Scientist: A lysine juts from a helix of the Massilia DUF2591 domain-containing protein, beside a hydrophobic patch. That site is our target, and the binder is a nanobody.

The target sequence is: MLTIADLETLARTRLREATALFIAKEYSGSAYLSGYAVELTLKGKICMVLNWEGFPETRSEFNGLQSFKIHDLEILAFLAGLTHVLGTKYVQAWSDVTGWSPDDRYRRPGSLNAAYAKKMLAAASLLVSRL

The starting binder is: EVQLVESGGGVVQPGGSLRLSCAASGFTFSDYFMSWVRQAPGKGPEWVSSILQIPGIALYADSVKGRFTISRDNSKNTLYLQMNSLRPEDTALYYCARDNGKGDELDFDYSSQGTLVTVSS

Computed backbone of the complex, before any changes:
Amino acid sequence: MLTIADLETLARTRLREATALFIAKEYSGSAYLSGYAVELTLKGKICMVLNWEGFPETRSEFNGLQSFKIHDLEILAFLAGLTHVLGTKYVQAWSDVTGWSPDDRYRRPGSLNAAYAKKMLAAASLLVSRL
Amino acid sequence: EVQLVESGGGVVQPGGSLRLSCAASGFTFSDYFMSWVRQAPGKGPEWVSSILQIPGIALYADSVKGRFTISRDNSKNTLYLQMNSLRPEDTALYYCARDNGKGDELDFDYSSQGTLVTVSS
Repeated sequence: MLTIADLETLARTRLREATALFIAKEYSGSAYLSGYAVELTLKGKICMVLNWEGFPETRSEFNGLQSFKIHDLEILAFLAGLTHVLGTKYVQAWSDVTGWSPDDRYRRPGSLNAAYAKKMLAAASLLVSRL
Repeated sequence: EVQLVESGGGVVQPGGSLRLSCAASGFTFSDYFMSWVRQAPGKGPEWVSSILQIPGIALYADSVKGRFTISRDNSKNTLYLQMNSLRPEDTALYYCARDNGKGDELDFDYSSQGTLVTVSS
């Protein structure tokens, strides 16, 4: 079980790592970790909405909770009750990150450029700070 | 309209310190990456440091790592650069810049006029 405090710390840690990779011109890695920062933030918001102390981690903790065992940012935002605010107040940042997937870890080296990685990092940083 | 107004420049001896400030107005400061850029006499612009919307998550050029610290106070719409252990090669016009999160790493849409920092004995 990841507590809400754990999720907040991990989200900020992913952003710090994404920043370091961006400086090193490792743009695919930077964009990948930026998306995870958003995912972790959304999971923290789900816990707040449901009055959970933390988010399930293990197979046994997910018993009866399979609908929460996902990485799709749009589904997580829906479960967190944030679809409207992300579609209005944060529409640009949200649009910039919604194409992200954990499968991005399999992207070929050099398939993402600096502009894409910068856009992901900026949008993720905004959402982590404001949600 | 968007304004960035910096202050804190001056003359300092090698090994000294200065703190630059950049007051922002005309936009939602907390929505943007902010950067410091410097331009030494007769040289092109050199990126110094950037800070994400979240205070404490920052990027630095190798030439200033460990000596310079960027920070921001979103409640005061102010960006800072603490410069320690200054060297003669840090002598430059320093300006702050707003980054809209698009384009390449040095693609800024607004910048200040600059404040001169001179490091000499």

How do they meet?

Colleague: Numbering sequentially along each chain, without an antibody scheme, that lysine is Lys118, and it pairs with binder Asp99. Binder Asp31 pairs with target Arg130, while the binder's second loop and adjoining strand lie against the helices. All structures and outcomes here are computed predictions, untested by experiment. Each candidate is made from, and compared with, the best design so far, the template.

Scientist: What do the binder substitutions Q53Y and G101D do together?

Colleague: The candidate scores below the template. Gln53 hydrogen-bonds to target Ser125 and the Ala122 backbone, while Gly101 grazes target Lys118, Lys119 and Ala122. Neither replacement can be placed reliably, and this pairing cannot separate their effects.

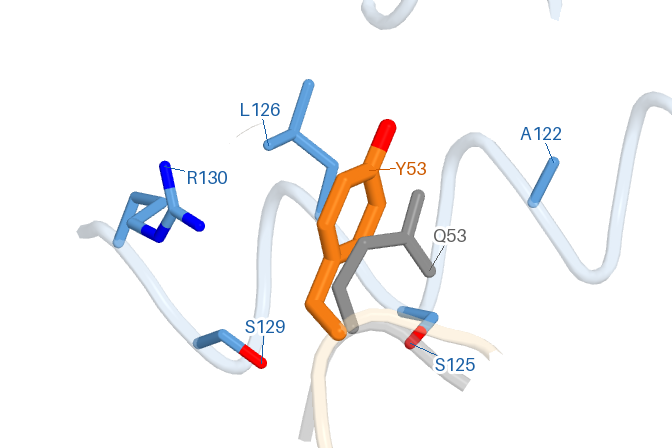
Q53Y near target Ala122, Ser125 and Leu126, with the old side chain gray, the new one orange and target residues blue. Here and below, any dashes link polar atoms that lie close in one sampled model; only those that persist from model to model count as bonds in the text.

Scientist: And L59M?

Colleague: It is predicted to be helpful and enters the template. Both side chains rest against target Thr19 and Ile23, so the contacts alone don't explain the gain. Flexible methionine may fit that surface more comfortably.

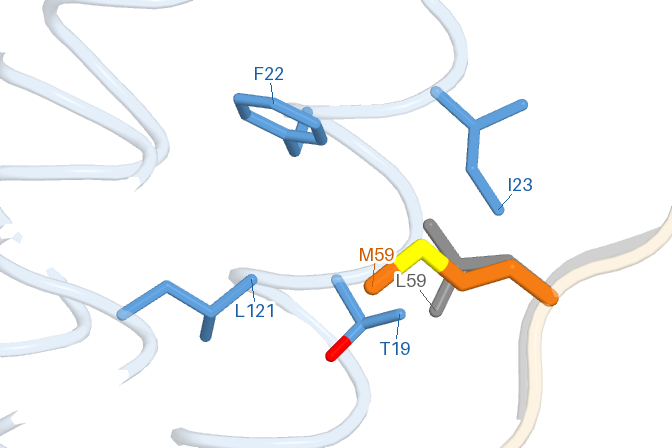
L59M beside target Thr19, Phe22, Ile23 and Leu121.

Scientist: What about Q53N?

Colleague: Computed binding goes down sharply. Gln53 hydrogen-bonds to target Ala122 and Ser125 and leans on Leu126, whereas asparagine's placement is uncertain. The same amide, one carbon shorter, probably cannot reach those partners.

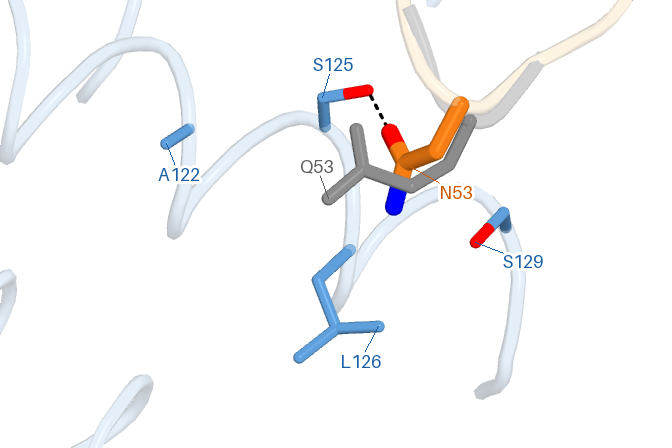
Q53N with target Ala122, Ser125, Leu126 and Ser129.

Scientist: How does F33L with K102E fare?

Colleague: It scores above the template, and both substitutions are kept. Phe33 lies against target Leu121 and Ala122, while the smaller leucine only brushes Ala122. Glu102 retains a backbone hydrogen bond to target Lys118 and adds a salt bridge to Lys119. An acid plausibly suits these lysines better than another positive charge, though neither substitution can be credited alone.

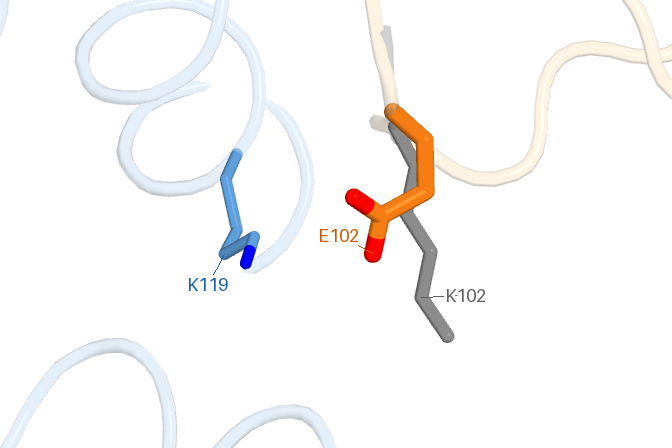
K102E beside target Lys119.

Scientist: Does I54V change anything?

Colleague: It is predicted to be harmless, scoring about the same, and the template keeps isoleucine. Valine preserves the packing against target Arg12, Val128 and Ser129, and adds contact and a backbone hydrogen bond with Ser125. Either branched hydrophobic residue seems to serve.

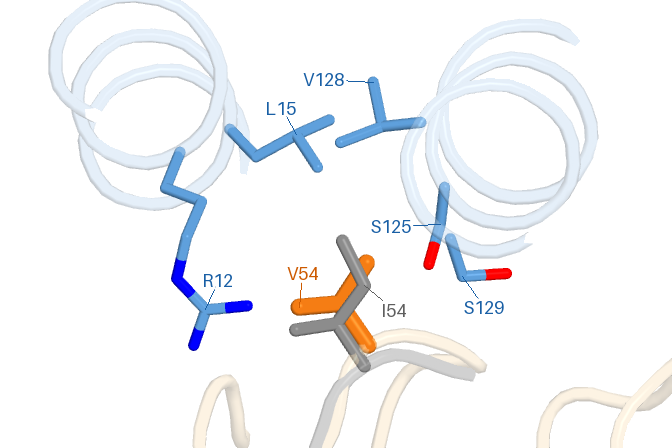
I54V among target Arg12, Ser125, Val128 and Ser129.

Scientist: What happens with I57S?

Colleague: That candidate scores far below the template. Ile57 covers target Leu15, Arg16 and Thr19, and serine has no dependable modelled position. A small polar group presumably leaves this stretch of helix uncovered.

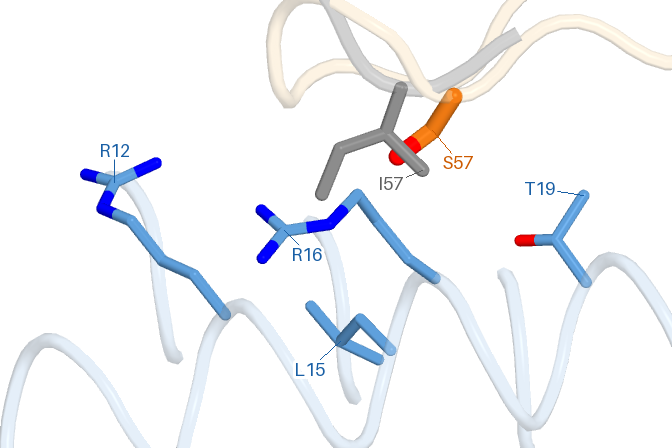
I57S facing target Arg12, Leu15, Arg16 and Thr19.

Scientist: And L52S?

Colleague: It is predicted to be very damaging. Leu52 sits against target Leu121 and Ser125, while the serine variant's arrangement is unresolved. Losing leucine's hydrophobic bulk is the likely cost.

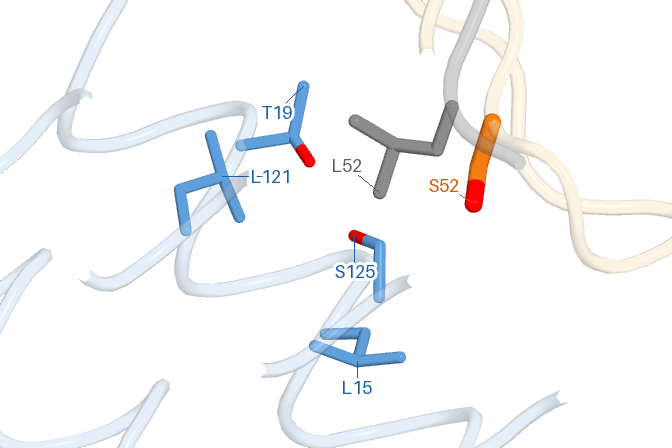
L52S near target Leu15, Thr19, Leu121 and Ser125.

Scientist: Suppose the present template takes M59L?

Colleague: Computed binding goes down a long way. In this template Met59 touches target Thr19, Phe22 and Ile23. Leucine keeps Thr19 and Ile23 but trades Phe22 for Ala20, suggesting that methionine's reach toward the aromatic ring matters.

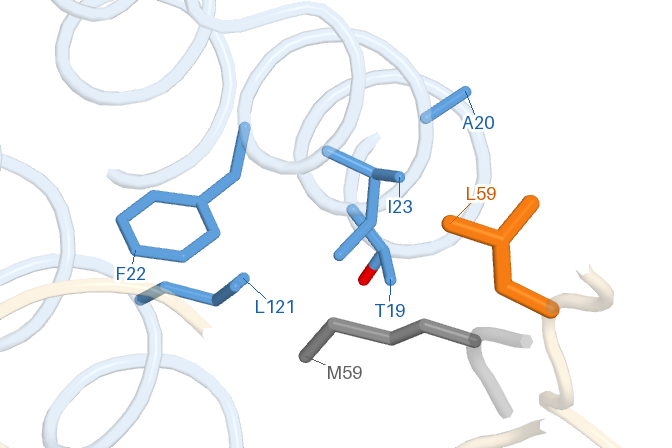
M59L with target Thr19, Ala20, Phe22 and Ile23.

Scientist: What does G103Y do in the third loop?

Colleague: It is predicted to be harmful. Gly103 skims target Ala114, Ala115 and Lys118. Tyrosine presses against these and Phe22, but binder Asp104 loses its backbone hydrogen bond to Lys118. The ring may gain its packing by displacing the loop.

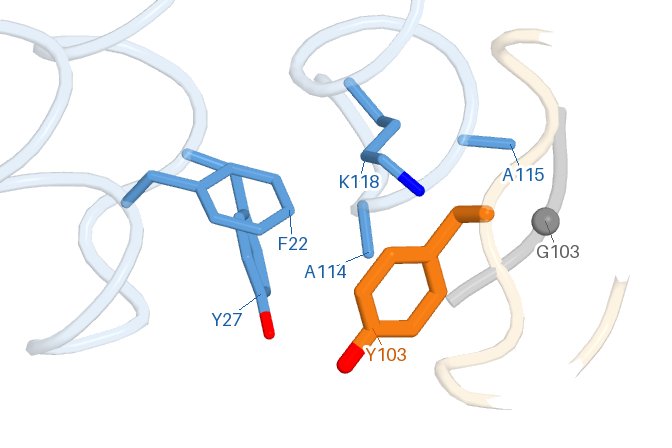
G103Y among target Phe22, Ala114, Ala115 and Lys118.

Scientist: How about M59L together with L106F?

Colleague: The pair scores below the template. Position 59 loses target Phe22, while Phe106 reaches that ring, where Leu106 has no consistent contact. Binder Asp104 picks up target Ala114, and its backbone hydrogen bond to Lys118 passes to binder Glu105. Given how M59L fares alone, it probably accounts for the drop.

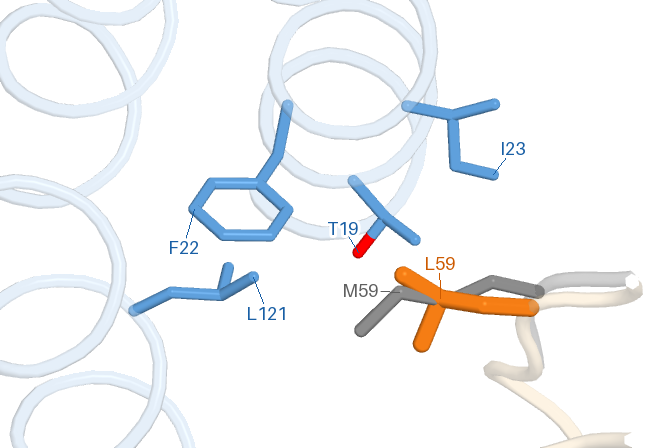
M59L beside target Thr19, Phe22, Ile23 and Leu121.

Scientist: What is the prediction for D99G?

Colleague: Computed binding goes down steeply. Glycine removes the carboxylate that forms a salt bridge with target Lys118, and no trustworthy pose emerges. The lost charge pair is a likely cause, perhaps along with a floppier loop.

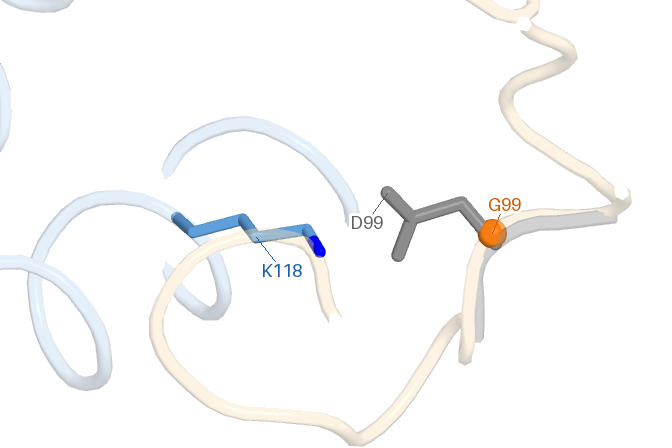
D99G near target Lys118, with the variant laid onto the template's pose.

Scientist: And G101D by itself?

Colleague: It is predicted to be severely harmful. Gly101 makes a backbone-to-backbone hydrogen bond with target Lys119, and aspartate cannot be located with confidence. So close an approach may leave no room for a side chain, even one whose charge complements the lysines.

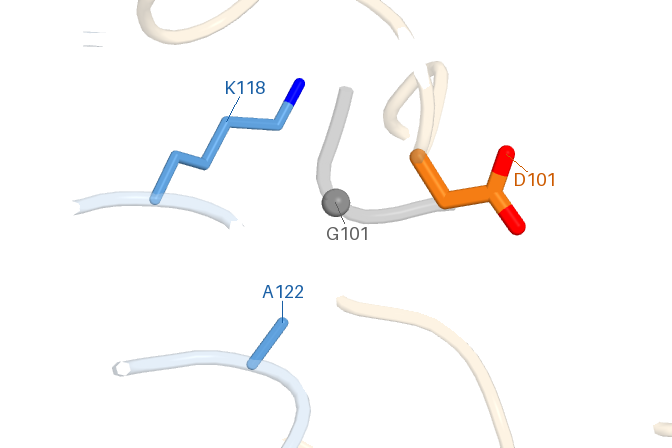
G101D next to target Lys118 and Ala122.

Scientist: What about Q53Y alone?

Colleague: It scores far below the template. Tyrosine finds no clear position to replace glutamine's hydrogen bonds with target Ala122 and Ser125. Taken with asparagine's result, this suggests a spot that needs both glutamine's length and its slim amide.

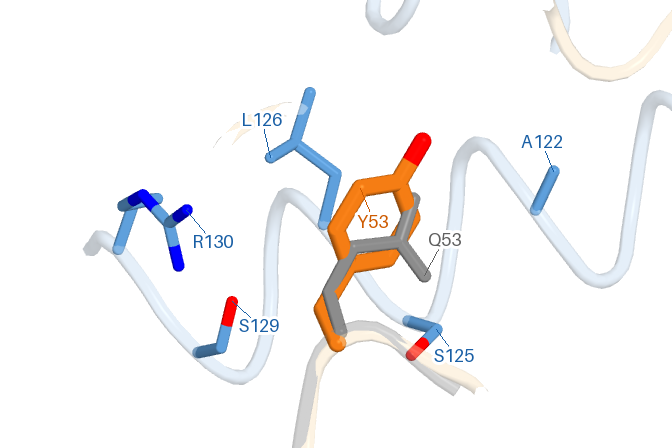
Q53Y with target Ala122, Ser125, Leu126 and Arg130.

Scientist: How does M59L combine with G101T?

Colleague: The combination is predicted to be highly damaging. Met59's packing on target Thr19, Phe22 and Ile23 and Gly101's bond to target Lys119 give way to an uncertain arrangement. Threonine may crowd the helix, but M59L is costly alone, so threonine's share is unknown.

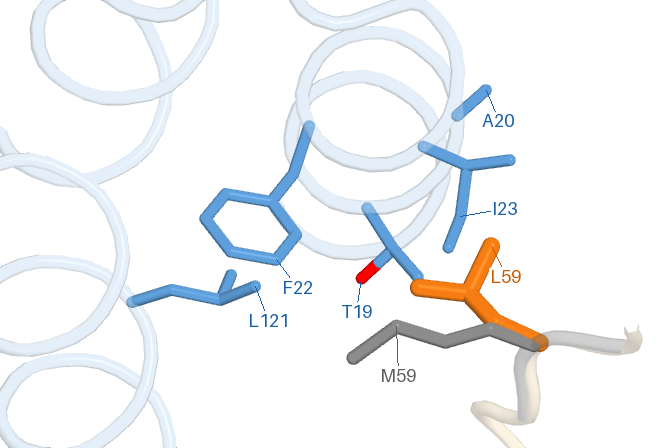
M59L near target Thr19, Phe22 and Ile23, with the variant laid onto the template's pose.

Scientist: What of D99E with E105M?

Colleague: Computed binding goes down. Glu99 keeps the salt bridge to target Lys118 and adds packing there. Met105 lies against target Phe22 and Lys118, where Glu105 only grazes the lysine. However, binder Glu102 loses its salt bridge to target Lys119, which may outweigh those gains. Either substitution could be responsible.

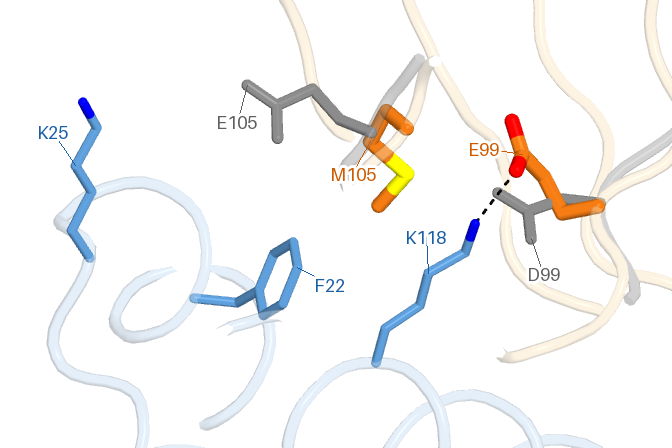
D99E and E105M with target Phe22, Lys25 and Lys118.

Scientist: And S30L with M59I?

Colleague: This candidate scores far below the template. Leu30 replaces serine's hydrogen bond to target Arg130 with simple packing, and Ile59 holds target Thr19 and Ile23 but misses Phe22. Both losses could contribute.

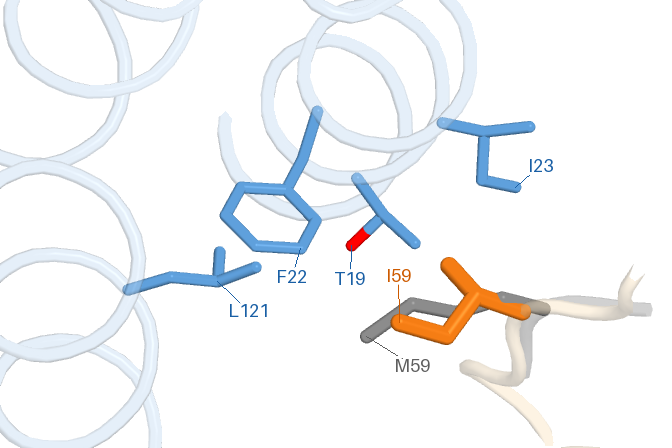
M59I facing target Thr19, Phe22, Ile23 and Leu121.

Scientist: What does L106F do on its own?

Colleague: It is predicted to be advantageous and is carried forward. Leu106 has no lasting target contact, and Phe106 only lightly meets target Ile23 and Lys118. Elsewhere, binder Leu33 settles onto target Ala122, and binder Glu105 gains packing on target Phe22 and a salt bridge to Lys25. The benefit may therefore be indirect, with the ring positioning its neighbors.

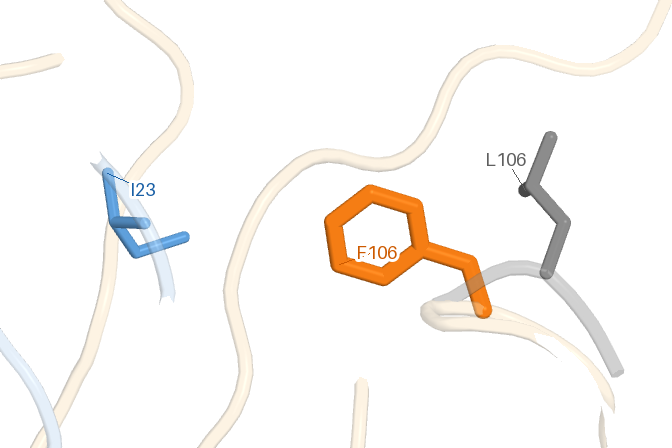
L106F beside target Ile23.

Scientist: Which design ranks highest overall?

Colleague: The one carrying F33L, L59M, K102E and L106F. It scores far above the start, with moderate confidence in its predicted interface.

Its sequence is: EVQLVESGGGVVQPGGSLRLSCAASGFTFSDYLMSWVRQAPGKGPEWVSSILQIPGIAMYADSVKGRFTISRDNSKNTLYLQMNSLRPEDTALYYCARDNGEGDEFDFDYSSQGTLVTVSS

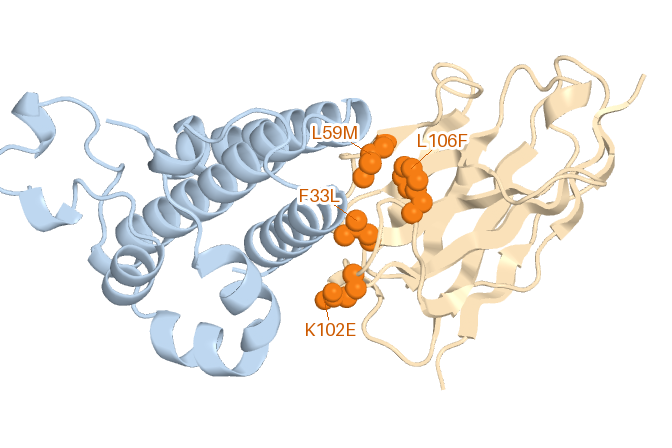
The whole final complex, with the target pale blue, the binder pale orange and side chains that differ from the start as orange spheres.

Scientist: So what does this target want from a binder?

Colleague: The predictions favor hydrophobic cover for its helices: binder Leu52, Ile57, isoleucine or valine at 54, and Met59 spanning target Thr19, Phe22 and Ile23. They favor Gln53 for hydrogen bonds to target Ala122 and Ser125, and acids facing the lysines, with binder Asp99, Glu102 and Glu105 meeting target Lys118, Lys119 and Lys25 respectively. Binder Ser30 and Asp31 engage target Arg130, and Phe106 appears to support the third loop.

They disfavor serine at binder 52 or 57, a shorter or bulkier residue at 53, branched replacements at 59, and removing the acid at 99. The glycines at 101 and 103 look best left alone, and extra packing seems a poor trade when it costs an existing hydrogen bond or salt bridge.